# Designing a minibinder against the hydrolase GloC

Target, hydroxyacylglutathione hydrolase GloC (possibly one domain of it): MQVITIPVTPFAQNSRIVICNETNQAVVIDPGGDTDKIITALNDRQLDLKAIWLTHGHSDHVGGADILRKHFNIQIIGPQKDEVFWFENLPMQAQMFGFTPIAPFYPDIWLNHDDVVSVGKLSFVVKHCPGHTPGHIVFYQPQYETVIVGDVIFKGSIGRTDFPKGDSQQLIESIRAHILTLPDNTKILSGHGSDTTVSFEKQTNPFVSGKFG

Starting binder, a 70-residue minibinder: MKLEILKKLEKHFNKAIEDSPNKELAREMKKLLLRDIREIKDFDDLKESVKGFGGLSPKELVEIILKDEE

Computed backbone of the complex, before any changes:
């Protein structure tokens, strides 16, 4: 498995290309914008893009997804259905943040806790981790000890919980139940900023480490 | 913080509310975003509001939001 990170939008959101090296099949996770960069990276590597996976419905994570869906004739998969109101309100989100306008669109498939999604020979377990948003999900790959978390947890921080329908206690419970219970060496790939690990956040994260350290 | 920047931001957000099909959600977003901009004090405040904007400085965030207003 290889993961390529392409920061996109003015918010430097970490769009991810996940590649099955054995099959050359790929998915893009949270293509928030700058779709020309994402298309160039896929074409330069001659990758077989199979799907778009979404962690949550904020505009900096989803803003390029409909363009890529149409360009490659593929499906948008995830997040969990409680995100639907964020997708309905994509034009308002884009306008408030000064982004290029985003027309409303919806995923082809909503995901649920413990669903499995695949690319090539790679299988990811979906965990529903609400709190930053109500339908936020993460993608866990146990063989390569990697979890892609969007805005659930960051190095030394957690996702904000004061956007509409956010819930701080719910986010802390989600992280403790579904992220900090993963093997200690599990690499955490966040929607913004640097990579981290389960063990590092268990020991040092000021929002969640007190119950585990 | 400059009062004129806050006036420009409020005008910008009010237009987004008027154009929104869900005005209650848009008003909640406006209230939150204006509070964040008024309350950003220093770099050592690692509250989620700063992290949620990709780590941009308050000046950079204002410039992104208002890029089409100048």
């Amino acid at each position: 498995m290889q993961v390529i990170t392409i920061p996109v939008t003015p918010f430097a959101q970490n769009s991810r290309i996940v590649i099955c090296n054995e099959t050359n099949q790929a998915v893009v996770i949270d293509p928030g914008g700058d779709t020309d960069k994402i298309i160039t990276a896929l074409n330069d590597r001659q990758l077989d893009l199979k799907a778009i996976w979404l962690t949550h419905g904020h505009s900096d994570h989803v803003g390029g997804a409909d363009i890529l869906r149409k360009h490659f004739n593929i499906q948008i998969i995830g997040p969990q259905k409680d995100e639907v109101f964020w997708f309905e309100n994509l034009p308002m989100q884009a306008q408030m943040f000064g982004f290029t306008p985003i027309a409303p669109f919806y995923p082809d498939i909503w995901l649920n806790h413990d669903d499995v999604v695949s690319v090539g020979k790679l299988s990811f377990v979906v965990k529903h981790c609400p709190g930053h948003t109500p339908g936020h999900i993460v993608f866990y790959q146990p063989q390569y000890e990697t979890v892609i978390v969007g805005d659930v947890i960051f190095k030394g921080s957690i996702g904000r919980t004061d956007f509409p329908k956010g819930d701080s206690q719910q986010l802390i419970e989600s992280i403790r139940a579904h992220i900090l219970t993963l093997p200690d060496n599990t690499k955490i790939l966040s929607g913004h900023g640097s990579d981290t690990t389960v063990s590092f956040e268990k020991q040092t994260n000021p929002f969640v480490s007190g119950k585990f350290g | 913080m400059k009062l004129e920047i806050l006036k420009k931001l409020e005008k910008h957000f009010n237009k987004a509310i008027e154009d929104s099909p869900n005005k209650e959600l848009a008003r909640e977003m406006k209230k939150l975003l204006l509070r964040d901009i008024r309350e950003i004090k220093d770099f050592d405040d690692l509250k989620e509001s700063v992290k949620g904007f990709g780590g941009l400085s308050p000046k950079e965030l204002v410039e992104i939001i208002l890029k089409d207003e100048e």

## The site

GloC belongs to the glyoxalase II enzymes, which hydrolyse S-lactoylglutathione. The binder covers a largely nonpolar patch on it. One side is a target helix carrying Phe85, Trp86, Asn89, Met92, Gln95 and Met96, which runs on into Phe97 and Gly98. Around it lie loops that contribute Pro10 and Phe11, Ser157 and Ile158, and the stretch from Arg160 to Pro164.

The binder meets this surface with three helices and a loop. Helix 1 lies along Gln95 and Met96, helix 2 crosses from Trp86 to Phe163, and the loop around Phe53 and helix 4 reach Phe11, Phe97 and Gly98.

Every effect described below rests on how a structure prediction model scores the interface; structures and outcomes alike are computed, not measured. Each design is compared with the parent, the best design so far, and replaces it only if it is predicted to be better.

## The turn between helices 1 and 2

The first design combines p.Asn22Leu + p.Ser49Gln. Asn22, in the turn, only grazes the target's Asn89, and Ser49, in helix 3, has no steady contact with the target. Under p.Asn22Leu + p.Ser49Gln, predicted affinity for the target goes down, and the starting binder stays the parent. Leu22 does gain contact with Phe85, Glu88 and Asn89, while Gln49 still touches nothing. Elsewhere, Asp19 loses its hydrogen bond to Gln95 and Leu25 its contact with Met92. A likely reason is that a greasy leucine gains little beside the polar Glu88 and Asn89.

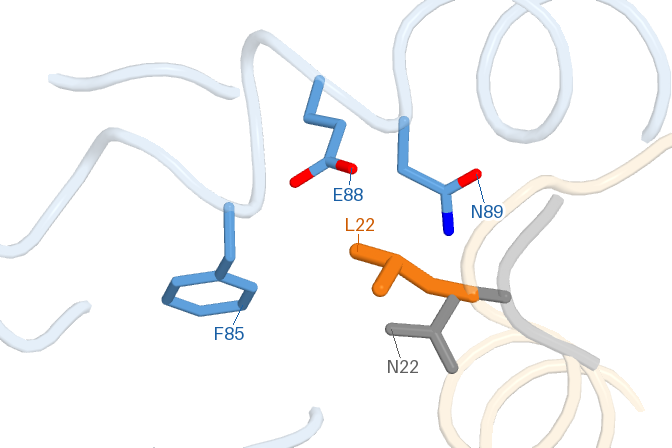
Close-up of p.Asn22Leu, with the old side chain in gray, the new one in orange and target residues Phe85, Glu88 and Asn89 in blue. Here and below, any dashes link polar atoms that lie close in one sampled model; the discussion ignores those that don't recur across predictions.

The next design carries p.Ile17Val + p.Ser20Ala. Ile17, in helix 1, makes only slight contact with Met96, and Ser20, where the turn begins, rests against Met92. The affinity of the p.Ile17Val + p.Ser20Ala variant, set against the parent, is predicted to come out even, so neither substitution is kept. Val17 and Ala20 make the same contacts as the residues they replace. Both changes are small, and serine's hydroxyl made no hydrogen bond to the target that could be lost, which probably explains the result.

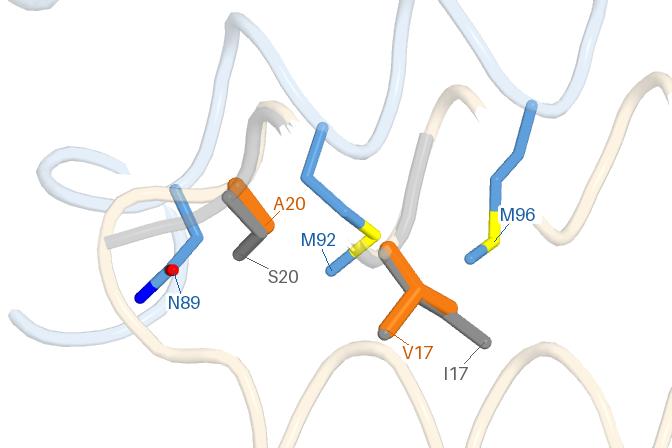
Close-up of p.Ser20Ala and p.Ile17Val, with target residues Asn89, Met92 and Met96.

## Helix 2, the loop and helix 1

Next comes p.Leu32Ile + p.Leu56Pro. Leu32, in helix 2, sits against Asp162 and Phe163, and Leu56, in the loop before helix 4, lies on Phe11. Against the target, p.Leu32Ile + p.Leu56Pro is predicted to make for a better binder, and both substitutions are carried forward. Ile32 keeps its two contacts and adds Pro164; Pro56 stays on Phe11. The loop also draws closer, with a hydrogen bond from the backbone of Gly52 to Ser157 and contact between Phe53 and Arg160. Proline is stiffer than leucine and may help to hold the loop in place, though the pair was never split.

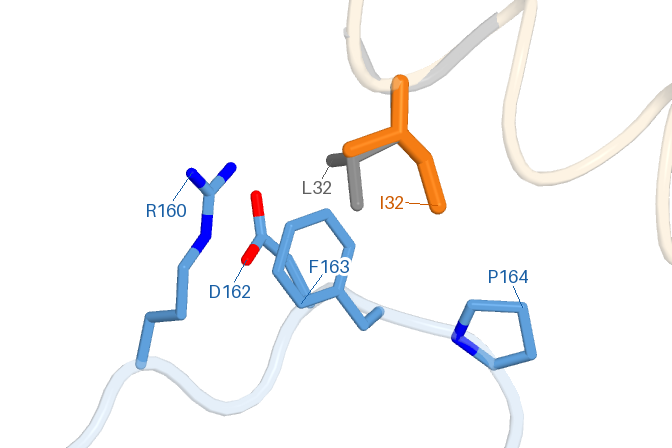
Close-up of p.Leu32Ile, with target residues Arg160, Asp162, Phe163 and Pro164.

Helix 1 is the subject of p.His12Ser + p.Lys15Asn. The side chain of His12 hydrogen-bonds to the target's backbone at Gln95 and Met96, and also lies against Met96; Lys15 has only a passing contact with Gln95. Flagging p.His12Ser + p.Lys15Asn: probably much looser than the parent, according to the prediction, and the parent stands. Ser12 is left with a faint contact to Gln95, and Asn15 does no more than the lysine did. Serine is probably too short to replace histidine's hydrogen bonds.

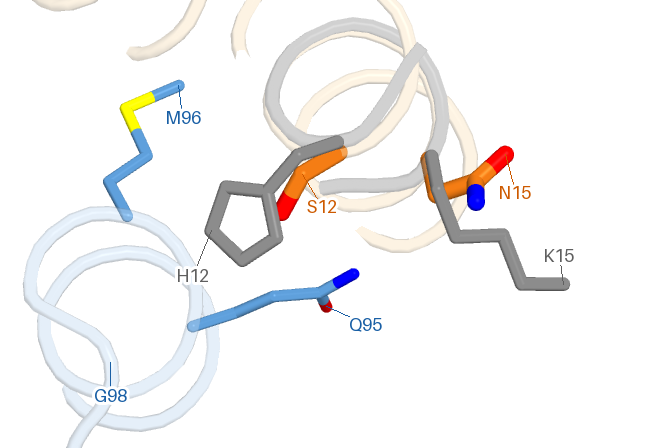
Close-up of p.His12Ser and p.Lys15Asn, with target residues Gln95, Met96 and Gly98.

One turn along the same helix, Ala16 sits on Gln95 and Met96. Here it changes together with Arg35 of helix 2, which forms a salt bridge with Asp162 but also faces the like charge of Arg160. The design is p.Ala16Gly + p.Arg35Lys. For binding to the target, p.Ala16Gly + p.Arg35Lys is predicted to be neutral, and it is not adopted. Gly16 makes only light contact, and Lys35 makes none that lasts. His12 and Lys15 move closer to Gln95, which may offset some of this. The salt bridge may also be worth little, because the arginine that forms it is repelled by Arg160.

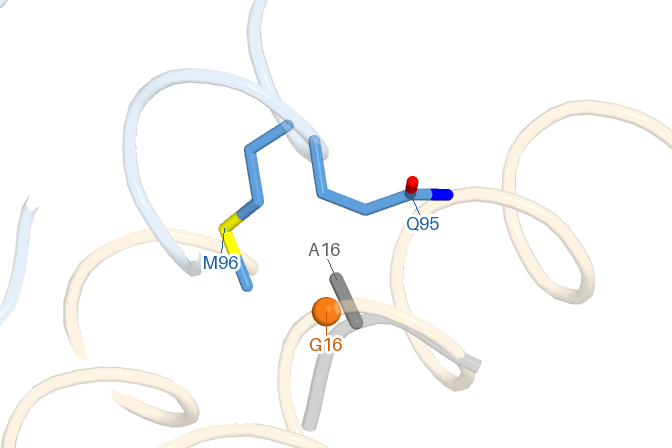
Close-up of p.Ala16Gly, with target residues Gln95 and Met96.

## Helix 4, the middle of helix 2 and the loop

In helix 4, p.Ile64Ser + p.Asp68Ala changes two positions one turn apart. Ile64 touches Pro10 and Phe11; Asp68 has no steady contact. Under p.Ile64Ser + p.Asp68Ala, predicted affinity for the target goes up, and both substitutions join the parent. Ser64 keeps Pro10, and its side chain hydrogen-bonds to the backbone of Phe97, while Ala68 now rests on Gly98. Leu61 loses its contact with Phe11. The new hydrogen bond is a plausible source of the gain, but the alanine may contribute as much.

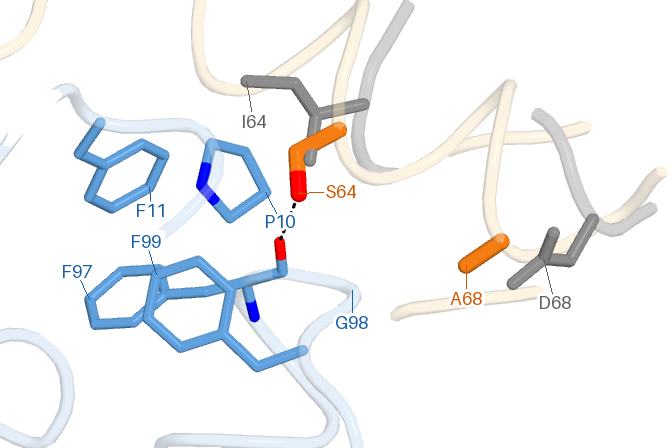
Close-up of p.Ile64Ser and p.Asp68Ala, with target residues Pro10, Phe11, Phe97, Gly98 and Phe99.

Next is p.Phe13Leu + p.Leu33Lys. Phe13, in helix 1, lies on Met96. Leu33, in the middle of helix 2, is enclosed by Met96, Phe97 and Phe163. The affinity of the p.Phe13Leu + p.Leu33Lys variant, set against the parent, is predicted to come out far behind, and the parent is unchanged. Leu13 still reaches Met96, but Lys33 replaces its nonpolar contacts with a hydrogen bond to the backbone of Met96. The whole binder shifts, and helix 4 loses contacts with Phe97 and Pro10. A charged lysine is probably a poor fit among such nonpolar neighbours.

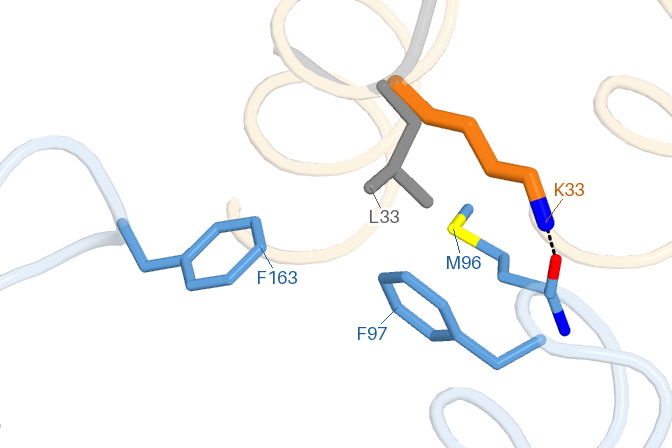
Close-up of p.Leu33Lys, with target residues Met96, Phe97 and Phe163.

The loop and helix 4 change together in p.Gly52Pro + p.Glu60Gln. Gly52 no longer has a steady contact in this parent, and Glu60 only skims Pro10 and Phe11. Against the target, p.Gly52Pro + p.Glu60Gln is predicted to make for a better binder, and both substitutions are carried forward. Pro52 comes within slight reach of Ser157, Gln60 settles on Phe11, and Leu61 regains Phe11 as well. Uncharged glutamine may sit more easily than glutamate against an aromatic ring, although the proline's share is unknown.

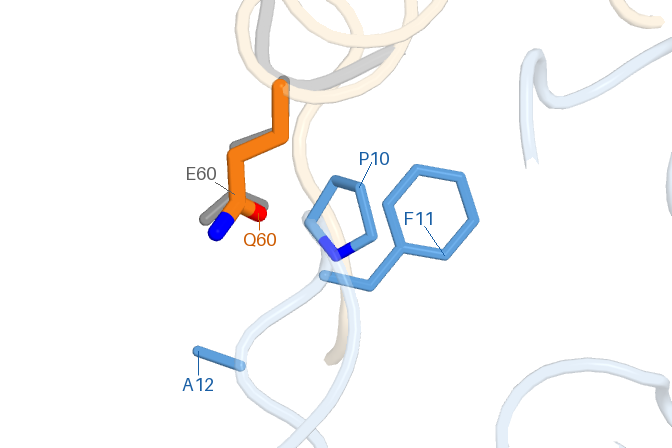
Close-up of p.Glu60Gln, with target residues Pro10, Phe11 and Ala12.

## The loop phenylalanine and the inner face of helix 4

Phe53, in the loop, now has only loose contact with Ser157 and Ile158. It is replaced in p.Asn14Asp + p.Phe53Arg, alongside Asn14 of helix 1, which has no steady contact. Flagging p.Asn14Asp + p.Phe53Arg: probably indistinguishable from the parent, by prediction, so the parent stays. Asp14 still touches nothing. Arg53 places its backbone in a hydrogen bond with Ser157, but its side chain comes near the like charge of Arg160, which may cancel any benefit.

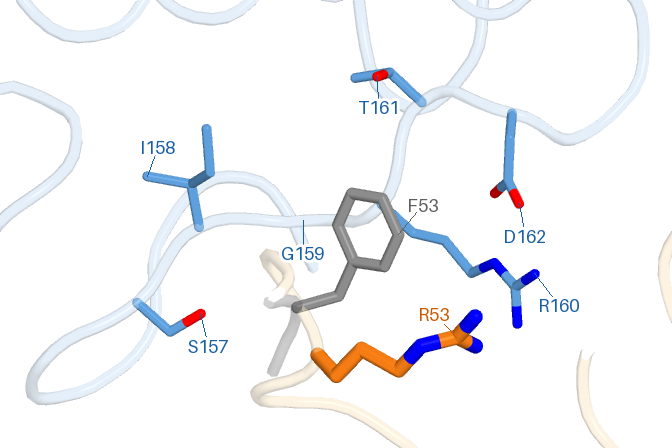
Close-up of p.Phe53Arg, with target residues Ser157, Ile158, Gly159, Arg160, Thr161 and Asp162.

Then comes p.Glu28Gln + p.Ile65Val. Glu28, in helix 2, lies against Pro164, and Ile65, in helix 4, has light contact with Met96, Phe97 and Gly98. For binding to the target, p.Glu28Gln + p.Ile65Val is predicted to be neutral, and neither substitution is kept. Both new residues retain the contacts of the old ones. Proline offers no charge for glutamate to pair with, so losing that charge probably matters little.

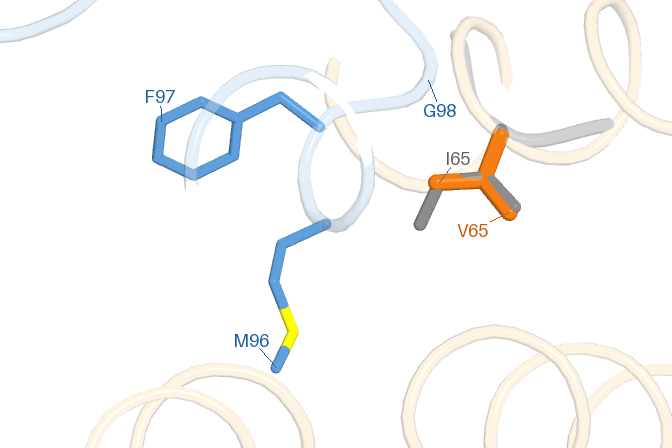
Close-up of p.Ile65Val, with target residues Met96, Phe97 and Gly98.

Two substitutions already seen in other pairs now meet in p.Phe53Arg + p.Ile65Val, starting from the same loose contacts. Under p.Phe53Arg + p.Ile65Val, predicted affinity for the target holds steady, and the parent is unchanged. Arg53 now makes slight contact with Phe154, Lys155 and Ser157, and Val65 sits more firmly on Phe97. Arg53 lands differently from before with the same outcome, so this position probably tolerates change because so little depends on it.

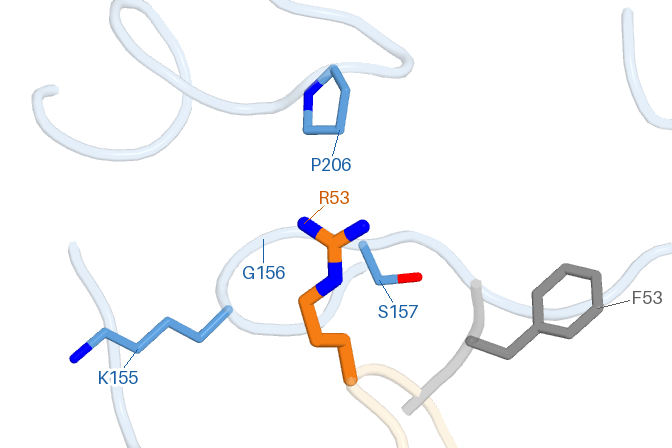
Close-up of p.Phe53Arg, with the old binder laid onto the new pose and target residues Lys155, Gly156, Ser157 and Pro206.

## Helix 1 against Gln95 and Met96

Back in helix 1, p.His12Val + p.Phe13Met alters neighbouring residues: His12, with its hydrogen bonds to the backbone of Gln95 and Met96, and Phe13, which lies on Met96. The affinity of the p.His12Val + p.Phe13Met variant, set against the parent, is predicted to come out behind, and neither substitution is kept. Met13 holds on to Met96, but Val12 only brushes Gln95. The loop gains contacts with Ser157, Ile158 and Arg160, while Pro56 loses His192 and Leu61 loses Phe11. Valine's side chain cannot form hydrogen bonds, which probably accounts for part of the loss.

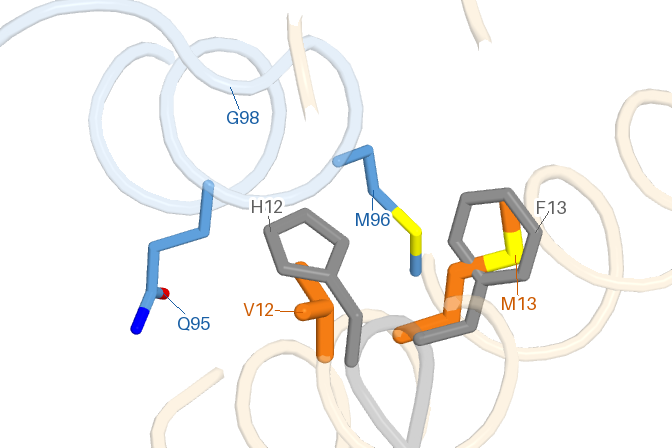
Close-up of p.His12Val and p.Phe13Met, with target residues Gln95, Met96 and Gly98.

Phe13 changes again in p.Phe13His + p.Ala26Leu, this time with Ala26 of helix 2, a small residue resting on Met92. Against the target, p.Phe13His + p.Ala26Leu is predicted to make for a much worse binder, and the parent stands. On their own, the new contacts look good: His13 stays on Met96 and hydrogen-bonds to its backbone, and Leu26 touches both Met92 and Met96. However, Leu25 and Met29 both lose Met92, and Asp19 loses its hydrogen bond to Gln95. The larger leucine may be crowding its neighbours, though the histidine could be equally to blame.

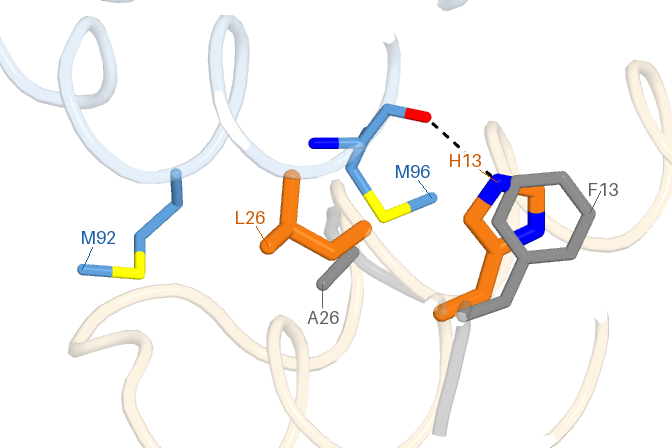
Close-up of p.Ala26Leu and p.Phe13His, with target residues Met92 and Met96.

## Helix 2 from Met29 to Arg35

In p.Ile17Val + p.Arg35Phe, the familiar valine in helix 1 is paired with a new residue at Arg35, which bridges to Asp162 and faces Arg160. Flagging p.Ile17Val + p.Arg35Phe: probably indistinguishable from the parent, the prediction says, and it is not adopted. Phe35 finds no steady contact, and Val17 touches Met96 as lightly as isoleucine did. As with lysine at this position, the salt bridge disappears without a predicted penalty, perhaps because the repulsion from Arg160 goes with it.

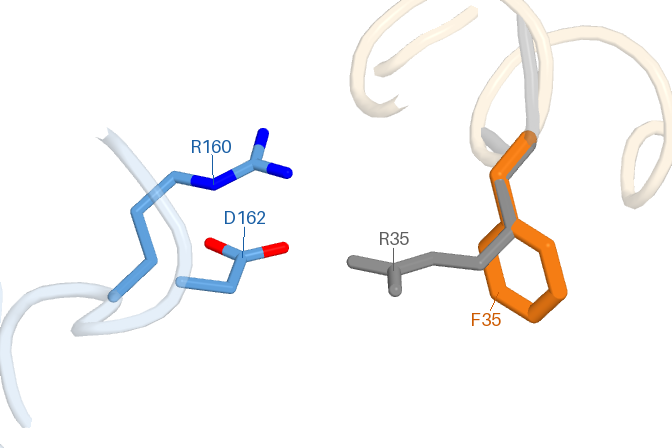
Close-up of p.Arg35Phe, with target residues Arg160 and Asp162.

Two larger aromatic residues enter helix 2 in p.Met29Trp + p.Ile32Tyr. Met29 reaches Trp86, Met92, Phe97, Phe163 and Pro164, and Ile32 sits on Asp162 and Phe163. For binding to the target, p.Met29Trp + p.Ile32Tyr is predicted to be detrimental, and the parent is kept. The contacts don't explain this: Trp29 keeps all of methionine's and adds Gln93 and Met96, and Tyr32 keeps both of isoleucine's. The added bulk may strain a surface that was already well filled.

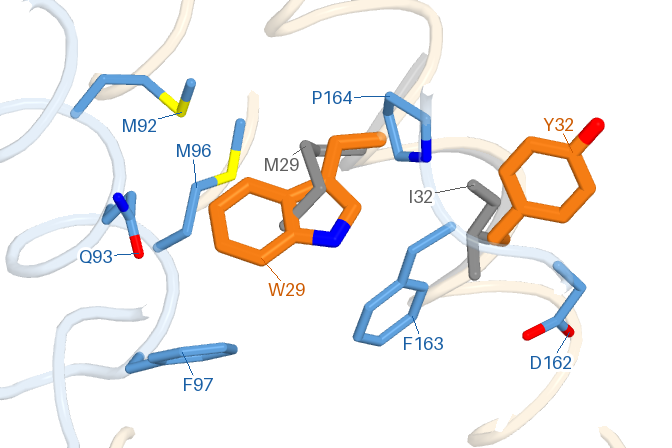
Close-up of p.Met29Trp and p.Ile32Tyr, with target residues Met92, Gln93, Met96, Phe97, Asp162, Phe163 and Pro164.

## The edges of the interface and helix 4

Next, p.Asp19Leu + p.Phe53Gln changes Asp19, at the end of helix 1 and hydrogen-bonded to Gln95, together with the loosely held Phe53. Under p.Asp19Leu + p.Phe53Gln, predicted affinity for the target holds steady, and the parent remains. Leu19 sits on Pro91 and Gln95. The side chain of Gln53 hydrogen-bonds to the backbone of Gly159 and touches Arg160 and Phe207. His12 gains contacts with Gln95, but Leu25 loses Asn89 and Met92. Gains and losses probably balance.

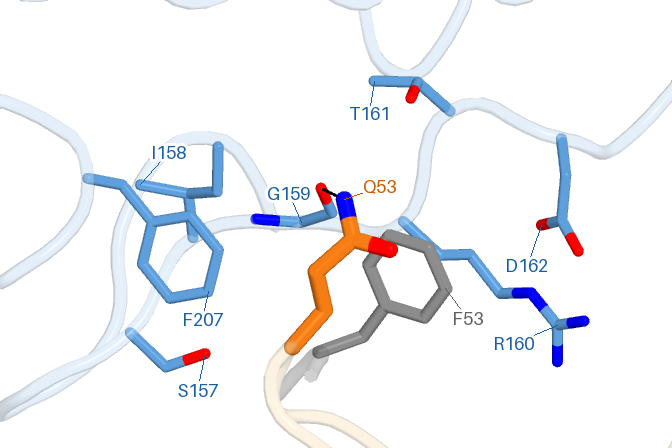
Close-up of p.Phe53Gln, with target residues Ser157, Ile158, Gly159, Arg160, Thr161, Asp162 and Phe207.

Helix 4 changes in p.Leu61Phe + p.Ser64Gly. Leu61 lies on Phe11 and Phe97; Ser64 touches Pro10 and hydrogen-bonds to the backbone of Phe97. The affinity of the p.Leu61Phe + p.Ser64Gly variant, set against the parent, is predicted to come out far behind, and neither substitution is kept. Phe61 keeps both contacts, and Gln60 gains a hydrogen bond to the backbone of Pro10. Gly64, though, only skims Gly98, and Ala68 loses its place there. Glycine has no side chain to replace serine's hydrogen bond, a likely part of the cost.

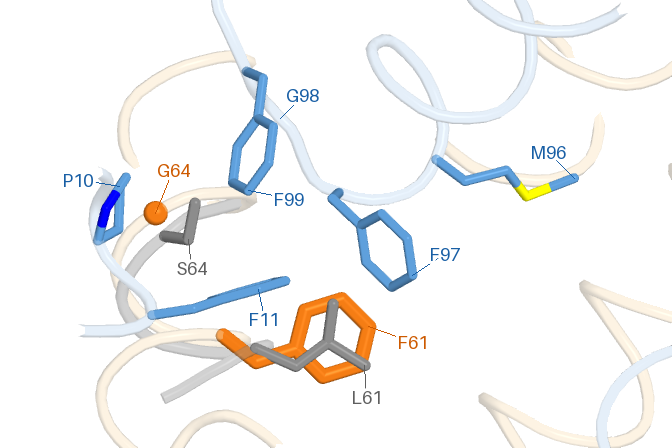
Close-up of p.Leu61Phe and p.Ser64Gly, with target residues Pro10, Phe11, Met96, Phe97, Gly98 and Phe99.

## The resulting binder

The best design overall carries p.Leu32Ile, p.Gly52Pro, p.Leu56Pro, p.Glu60Gln, p.Ile64Ser and p.Asp68Ala, and is predicted to bind far better than the start: MKLEILKKLEKHFNKAIEDSPNKELAREMKKILLRDIREIKDFDDLKESVKPFGGPSPKQLVESILKAEE

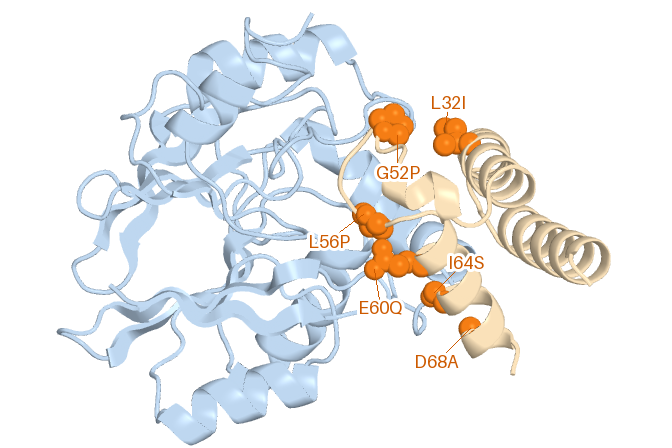
The whole final complex, with the target in pale blue, the binder in pale orange and the side chains that differ from the start as orange spheres.

## What this target wants from a binder

The predictions favor a helix 1 with a histidine at position 12, whose side chain can hydrogen-bond to the backbone of Gln95 and Met96. Serine and valine there both came with losses, each alongside another change. Phenylalanine at 13 also looks worth keeping against Met96, since designs with leucine, methionine or histidine all fell behind, though never on their own.

In helix 2, they favor nonpolar residues of moderate size: leucine at 33 among Met96, Phe97 and Phe163, methionine at 29 and isoleucine at 32. A lysine at 33 and larger aromatics at 29 and 32 are best avoided, as is a leucine at 26, with the caution that all were tested in pairs.

Along helix 4, the favored pattern is leucine at 61 and uncharged glutamine at 60 against Phe11, a small hydrogen-bonding serine at 64 for the backbone of Phe97, and alanine at 68 beside Gly98. Prolines at 52 and 56 accompany gains in the loop, but neither has been isolated.

Other positions look forgiving. Changes at 17, 28, 35, 53 and 65 appeared only in designs predicted to match their parent, so the salt bridge from Arg35 to Asp162 seems dispensable. Asp19 may be too, although it was replaced only once. A new contact is not a gain in itself: a leucine at 22 reached more of the target, yet its design was predicted to bind less well.